Target, the flagellar protein FliT from Acidihalobacter: MQTRASRVDLLATLIRNARALLAEAARVSDWESLLAREEKLRHELSAVLADPIQSEEVAAVRIALQELLALNQQTVAIIENRMNEASSALQHVSLVQRAAQAYGHTANCSP

Starting binder, a 63-residue minibinder: MKKKKKKEFFKIVKLAAKKYGFIYYIKAALAVINGDSKEKFKKLSKKRKKKRKKYLKLYEKFL

Here is the predicted structure of the unmutated complex.
């Protein structure tokens, strides 16, 4: 056991944090903050699971990990949708730039 | 403008890749707890490799 606090209580905190991340995933554009929170969740879960799981806690840990899994699967689906939107936006900007070059929209400003 | 949008896109790809890595870590932990066979771990490893390859292709598309 990494701490005297129950492993299940620590997992409940991770679940709350994962649920908060899910709620923000659709609307927040501070990608550095989201990356930091993702890294923190990963680090903390690795620490919580570092010691062998005792037989009396197996059922509760399984349920908690299943909840974490479901939350993270939902979060990544949202992130993938936003990734696809950003990809499409990049392709659109490239097309506009090539069209602008082809039509010579930049005025000659030589004095 | 394209440089800024590229940097943001790469951050989103990085976040997605890290989140999928975390998902497969959780699945592996559950497989251990459940006493699952080597075949389950092999299947998980194959799915992880496929997903990593997908994200690498997206990353390379806009380099």
């Amino acid at each position: 056991m990494q701490t005297r606090a129950s492993r299940v209580d620590l997992l409940a905190t991770l679940i709350r944090n994962a649920r908060a991340l899910l709620a923000e995933a659709a609307r927040v554009s501070d990608w550095e903050s989201l990356l930091a929170r993702e890294e923190k969740l990963r680090h903390e879960l690795s620490a919580v699971l570092a010691d062998p799981i005792q037989s009396e806690e197996v059922a509760a840990v399984r349920i908690a990990l299943q909840e974490l899994l479901a939350l993270n699967q939902q979060t990544v689906a949202i992130i993938e949708n936003r990734m696809n939107e950003a990809s499409s936006a990049l392709q659109h900007v490239s097309l506009v730039q090539r069209a602008a070059q082809a039509y010579g929209h930049t005025a000659n400003c030589s004095p | 403008m394209k440089k800024k949008k590229k940097k943001e896109f790469f951050k989103i790809v990085k976040l997605a890749a890290k989140k999928y890595g975390f998902i497969y870590y959780i699945k592996a932990a559950l497989a251990v707890i459940n006493g699952d066979s080597k075949e389950k771990f092999k299947k998980l490893s194959k799915k992880r490799k496929k997903k990593r390859k997908k994200y690498l292709k997206l990353y390379e598309k806009f380099l």

The site was largely helical, with hydrophobic target residues such as Trp31, Leu69, Met83 and Leu90 lying among the charged Glu38, Arg42 and Glu80. The binder's first helix ran along it, while its second met the stretch from target Glu80 to Gln91. All structures and binding outcomes were computed, not measured.

The first mutant was Phe9Tyr+Lys11Arg+Leu30Tyr+Tyr55Leu. Phe9 had touched target Leu90, Lys11 target Glu32, Leu30 target Leu65, and Tyr55 target Glu80. Predicted binding suffered greatly. Arg11 kept the salt bridge and Tyr30 hydrogen-bonded to target Gln66, but Leu55 lacked the hydroxyl that had bonded to Glu80, one possible cost.

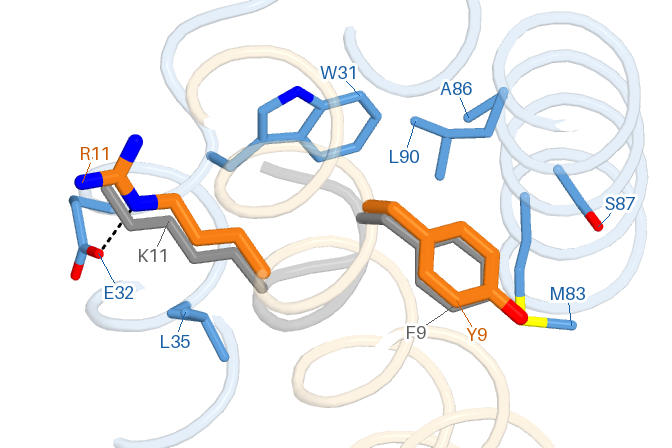
Phe9Tyr and Lys11Arg near target Trp31, Glu32 and Leu90, with old side chains gray, new ones orange and target residues blue. These views use one predicted model apiece and draw its polar contacts as dashes; only those that persist from model to model count as bonds in the text.

In Lys5Met+Tyr20Gln, the lysine had grazed target Leu90 and the tyrosine had rested on target Val76 and Glu80. Modelled affinity rose, and this became the parent sequence. Met5 lay against target Ala89, Leu90 and Val93, a plausible home for a nonpolar chain, while Gln20 hydrogen-bonded to Glu80. Either could have helped.

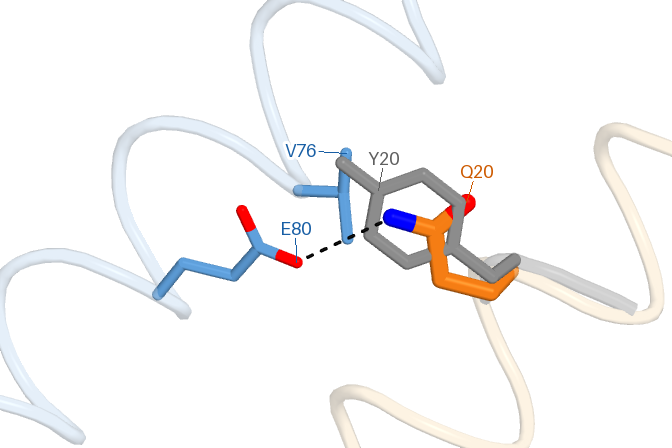
Tyr20Gln beside target Val76 and Glu80.

Lys2Leu+Lys6Ile+Lys27Val+Leu30Phe replaced Lys2, now hydrogen-bonded to target Ser94 and Gln97, and residues touching target Leu90, Leu69 and Leu65, respectively. The binder was predicted to hold much less tightly. Those hydrogen bonds vanished, and both Phe30 and binder Ile26 lost Leu65, suggesting that the ring fitted poorly.

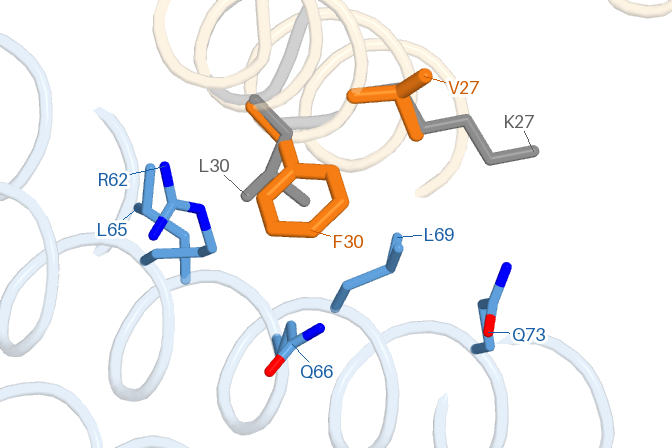
Leu30Phe and Lys27Val near target Arg62, Leu65 and Leu69.

Lys11Tyr+Ala16Phe removed a salt bridge to target Glu32 and enlarged an alanine that skimmed target Val76, Ile79 and Met83. Binding was expected to be far weaker than the parent's. Tyr11 hydrogen-bonded to Glu32 but left target Trp31. Phe16 made fuller contact, yet binder Gln20 lost its bond to target Glu80, perhaps through crowding.

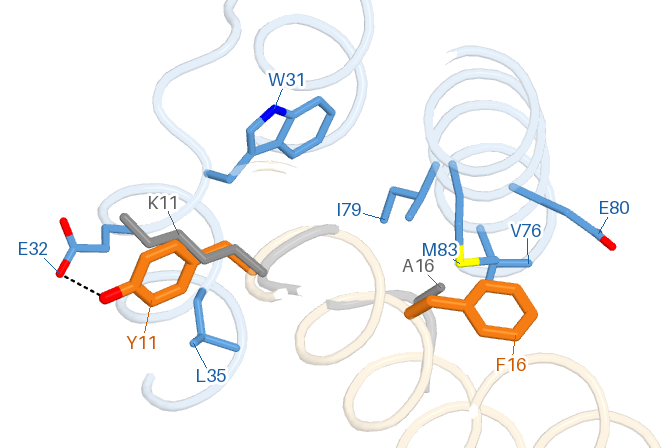
Ala16Phe and Lys11Tyr with target Trp31, Glu32, Ile79 and Met83.

Lys2Leu+Phe22Ile changed the lysine at target Ser94 and a ring spanning target Glu38, Leu41, Arg42, Leu45 and Asn72. The mutant was computed to bind about as strongly as the parent. Leu2 made no hydrogen bonds and Ile22 no longer reached Leu45 or Asn72, so these contacts seemed dispensable.

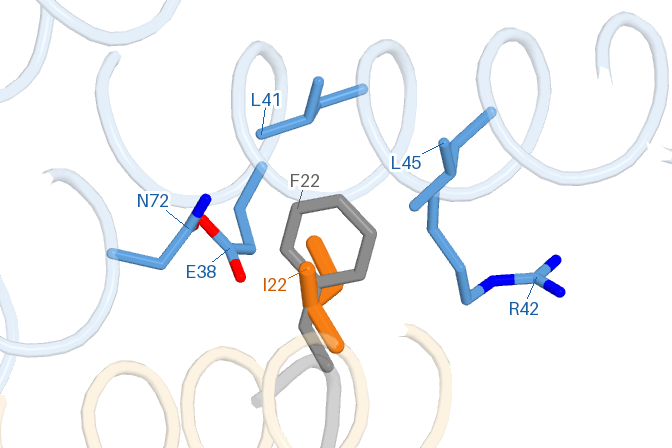
Phe22Ile against target Glu38, Leu41 and Arg42.

Lys2Ile+Lys19Val+Phe22Ile+Ala28Tyr revisited those positions, adding Lys19, which bonded to target Glu38 and Asn72, and Ala28, which had no stable contact. It appeared to improve predicted binding and became the parent sequence. Ile2 touched target Val93 and Gln97, and Tyr28 stayed clear of the target. Val19 gave up the polar bonds but still nestled against target Glu38, Asn72, Thr75 and Val76. Avoiding a partly buried charge may have helped, though no mutation was isolated.

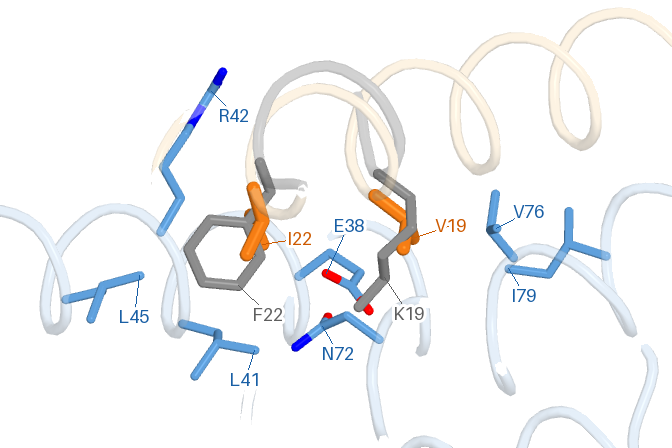
Lys19Val and Phe22Ile near target Glu38, Leu41, Asn72 and Val76.

In Val13Phe+Ile23Ser+Tyr25Val+Leu58Asn, Val13 and Leu58 had touched target Met83, Ile23 target Leu69 through Val76, and Tyr25 target Leu45, Ser46 and Leu49. The mutations hurt predicted binding. Ser23 offered only a hydrogen bond to target Asn72, Val25 kept only Leu45, and Asn58 hardly reached Met83. Lost hydrophobic packing was a likely cause.

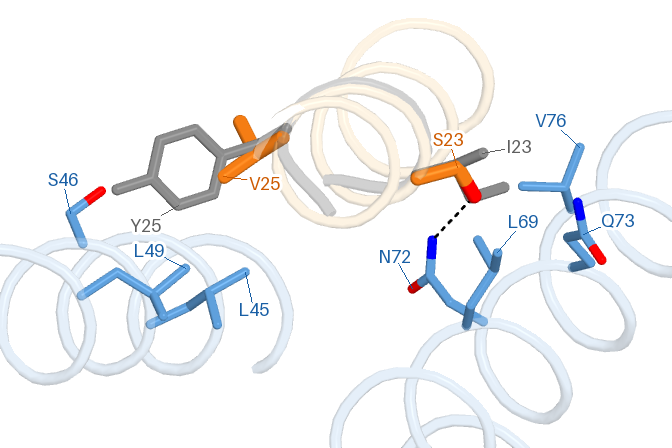
Ile23Ser and Tyr25Val facing target Leu45, Leu49, Leu69 and Asn72.

Val19Ile+Gln20Ala+Tyr24Phe+Tyr25Phe altered two neighbors of target Val76, a tyrosine without steady contact, and another on target Leu45 and Leu49. Modelled affinity stayed about where it was. Ile19 retained Val76 and Phe25 matched the tyrosine's contacts. Ala20 could not bond to target Glu80, so that bond looked nonessential.

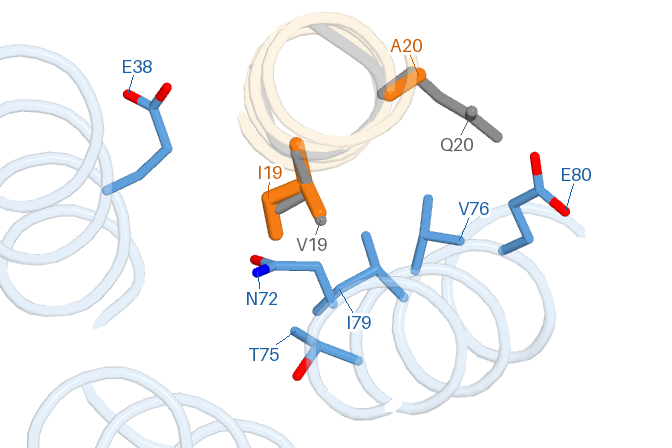
Val19Ile and Gln20Ala near target Asn72, Val76 and Glu80.

Next came Leu15Phe+Lys18Glu+Gln20Arg+Leu58Lys. Leu15 had sat among target Trp31, Leu34, Leu35 and Ile79, Lys18 had paired with target Glu39, Gln20 with target Glu80, and Leu58 had covered target Met83. Much looser binding was predicted, despite new salt bridges from Glu18 to target Arg42 and Arg20 to Glu80. Glu18 also faced the like-charged Glu39, binder Lys58 and Val13 left Met83, and binder Glu8 left Trp31. These costs may have outweighed the gains.

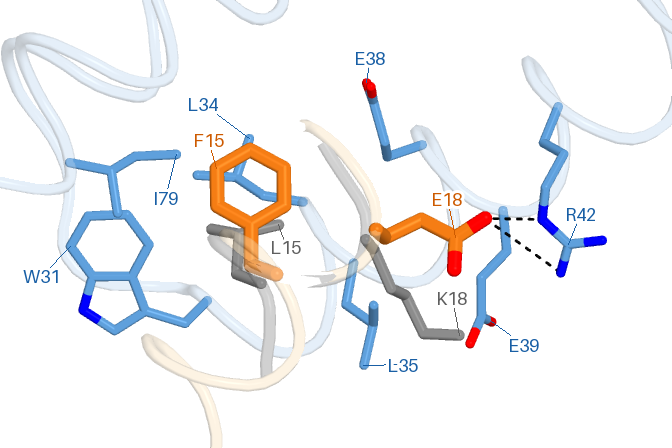
Leu15Phe and Lys18Glu with target Trp31, Leu35, Glu39 and Arg42.

Leu15Tyr+Phe62Trp enlarged the same leucine and a ring lying on target Ser87, Leu90 and Gln91. Expected binding was on par with the parent's. Tyr15 kept the leucine's partners and hydrogen-bonded to target Glu38, while Trp62 bonded to Ser87. Position 15 apparently had room for a ring.

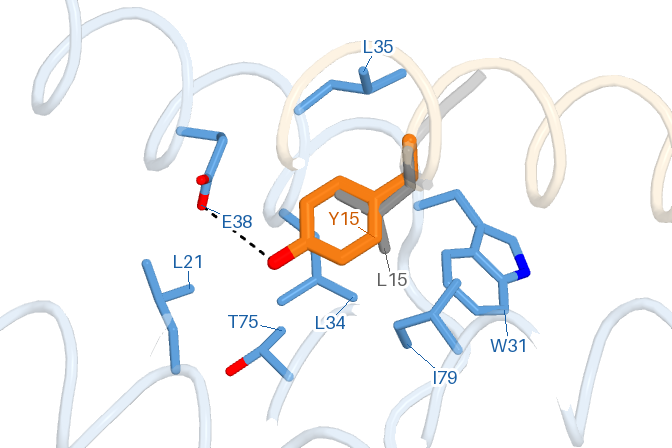
Leu15Tyr among target Trp31, Leu34, Glu38 and Ile79.

Leu58Met+Phe62Tyr changed residues resting on target Met83 and Leu90, respectively. The mutant was computed to bind about as well as the parent. Met58 preserved the packing. Tyr62 hydrogen-bonded to target Ser87, but binder Lys61 lost its bond to target Gln91, possibly an even trade.

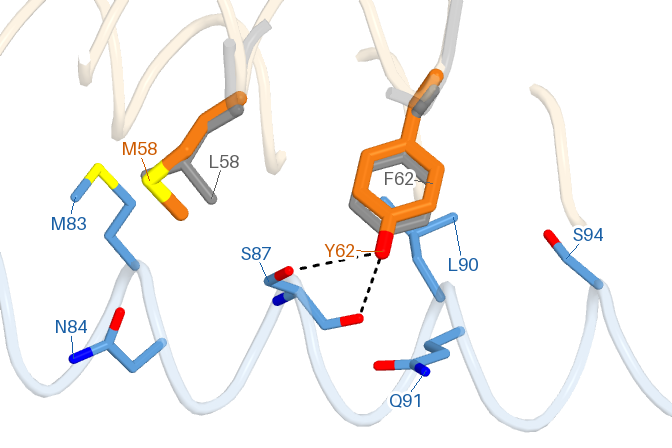
Phe62Tyr and Leu58Met near target Met83, Ser87 and Gln91.

Ile2Lys+Met5Leu replaced two residues touching target Val93. It had no clear effect on predicted binding. Lys2 regained its hydrogen bond to target Ser94, and Leu5 kept target Ala89 and Leu90. This hinted that Ile2 had contributed little to the earlier gain.

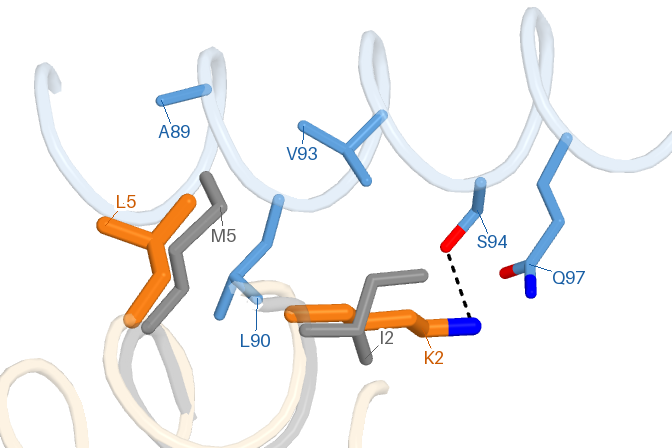
Ile2Lys and Met5Leu beside target Leu90, Val93 and Ser94.

Ile2Leu+Met5Leu+Glu8Lys+Lys53Glu changed that pair along with Glu8, hydrogen-bonded to target Trp31, and Lys53, which had no lasting contact. This neither helped nor hurt modelled binding. Leu2 and Leu5 touched less of the target and Lys8 only brushed Trp31, suggesting a forgiving edge to the interface.

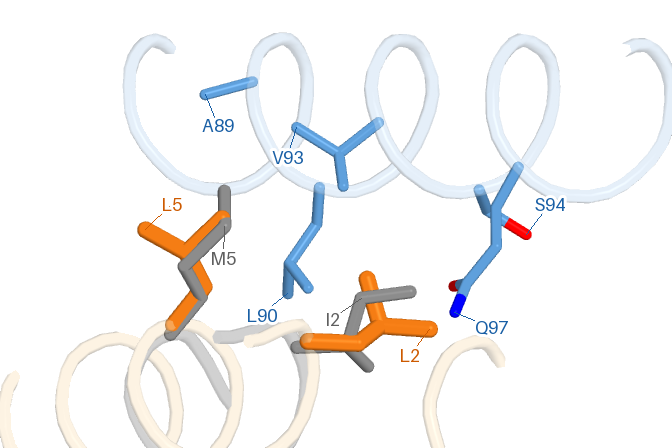
Ile2Leu and Met5Leu near target Leu90, Val93 and Gln97.

In Ile12Trp+Ala16Val+Lys18His+Leu30Tyr, Ile12 had bridged target Trp31 and Met83, Ala16 had grazed target Ile79, Lys18 had paired with target Glu39, and Leu30 had touched target Leu65. Predicted affinity fell sharply. Trp12 and Val16 reached more of the target, but binder Gln20 and Lys51 lost their bonds to target Glu80, perhaps displaced by the added bulk. His18 formed no salt bridge, and Tyr30 missed Leu65.

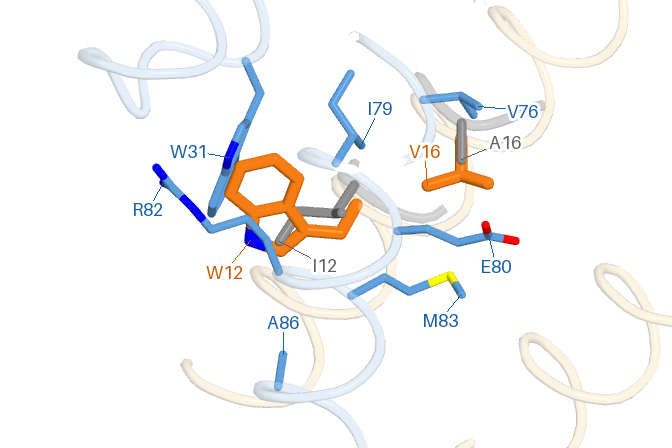
Ile12Trp and Ala16Val against target Trp31, Ile79, Glu80 and Met83.

Ile2Asn+Phe62Val replaced residues on target Val93 and Gln97 and on target Ser87, Leu90 and Gln91, respectively. The binder was predicted to hold about as tightly. Asn2 made only glancing contact and Val62 kept just Leu90, so neither end of the chain seemed demanding.

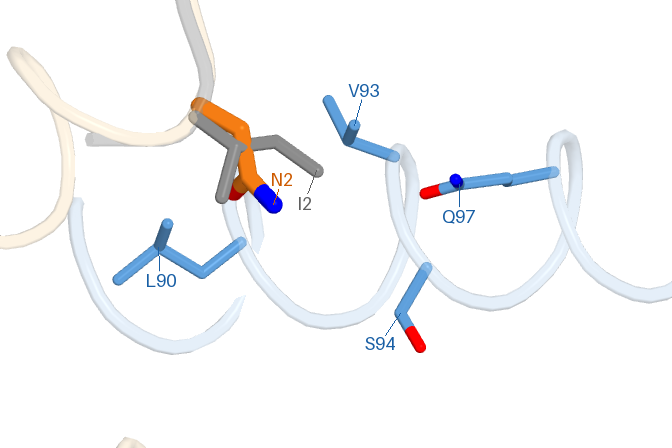
Ile2Asn near target Val93 and Gln97.

Lys18Arg+Tyr25Gly changed the partner of target Glu39 and the ring on target Leu45, Ser46 and Leu49. Expected binding matched the parent's. Arg18 paired with target Glu38 instead, while Gly25 lost steady contact. Tyr25 therefore seemed expendable, pointing to other mutations, such as Ile23Ser or Leu58Asn, for the earlier decline.

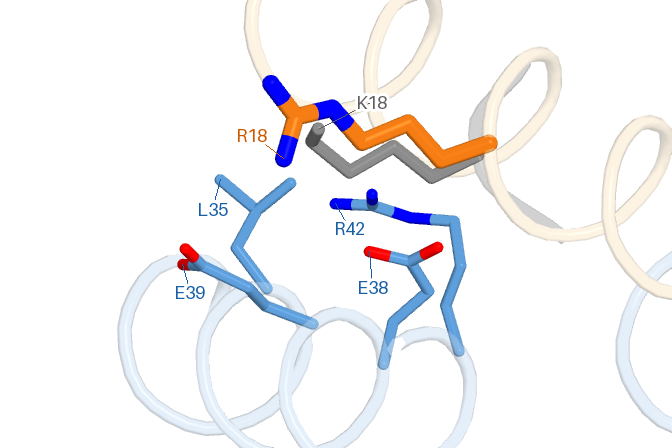
Lys18Arg among target Glu38, Glu39 and Arg42.

The best design carried Lys2Ile+Lys5Met+Lys19Val+Tyr20Gln+Phe22Ile+Ala28Tyr and was predicted to bind far better than the start, with a confidently modelled interface: MIKKMKKEFFKIVKLAAKVQGIIYYIKYALAVINGDSKEKFKKLSKKRKKKRKKYLKLYEKFL

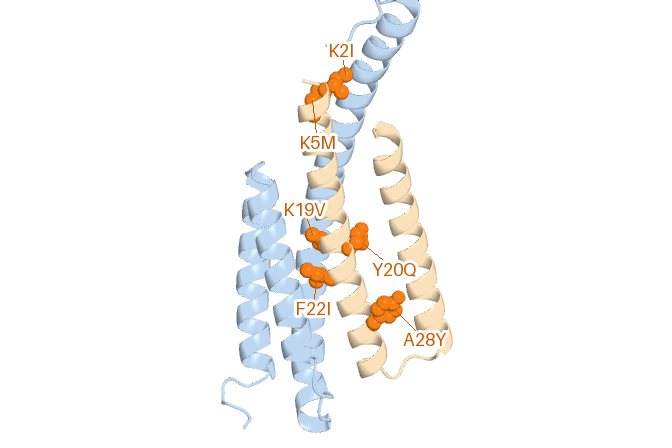
The final complex, with the target pale blue, the binder pale orange and side chains that differ from the start as orange spheres.

The predictions favored a hydrophobic stripe along the binder's first helix: Phe9, Ile12 and Leu15 over target Leu90, Met83 and Trp31, then Ile23, Ile26 and Leu30 over target Leu69 and Leu65. They also favored nonpolar residues at binder positions 5, 19 and 58. Around the stripe, the best models placed positive charges at binder positions 11 and 18, facing target glutamates, and kept binder Lys51 and Tyr55 on target Glu80. Binder positions 2, 25 and 62 tolerated wide variation.

Every mutant with a ring at binder position 30 or a residue larger than alanine at 16 was predicted to bind far worse, and those with polar residues at 23 or 58 also declined. These changes always came with others, so their blame remained an inference, but the predictions favored avoiding them and preserving snug packing over adding bulk or extra hydrogen bonds.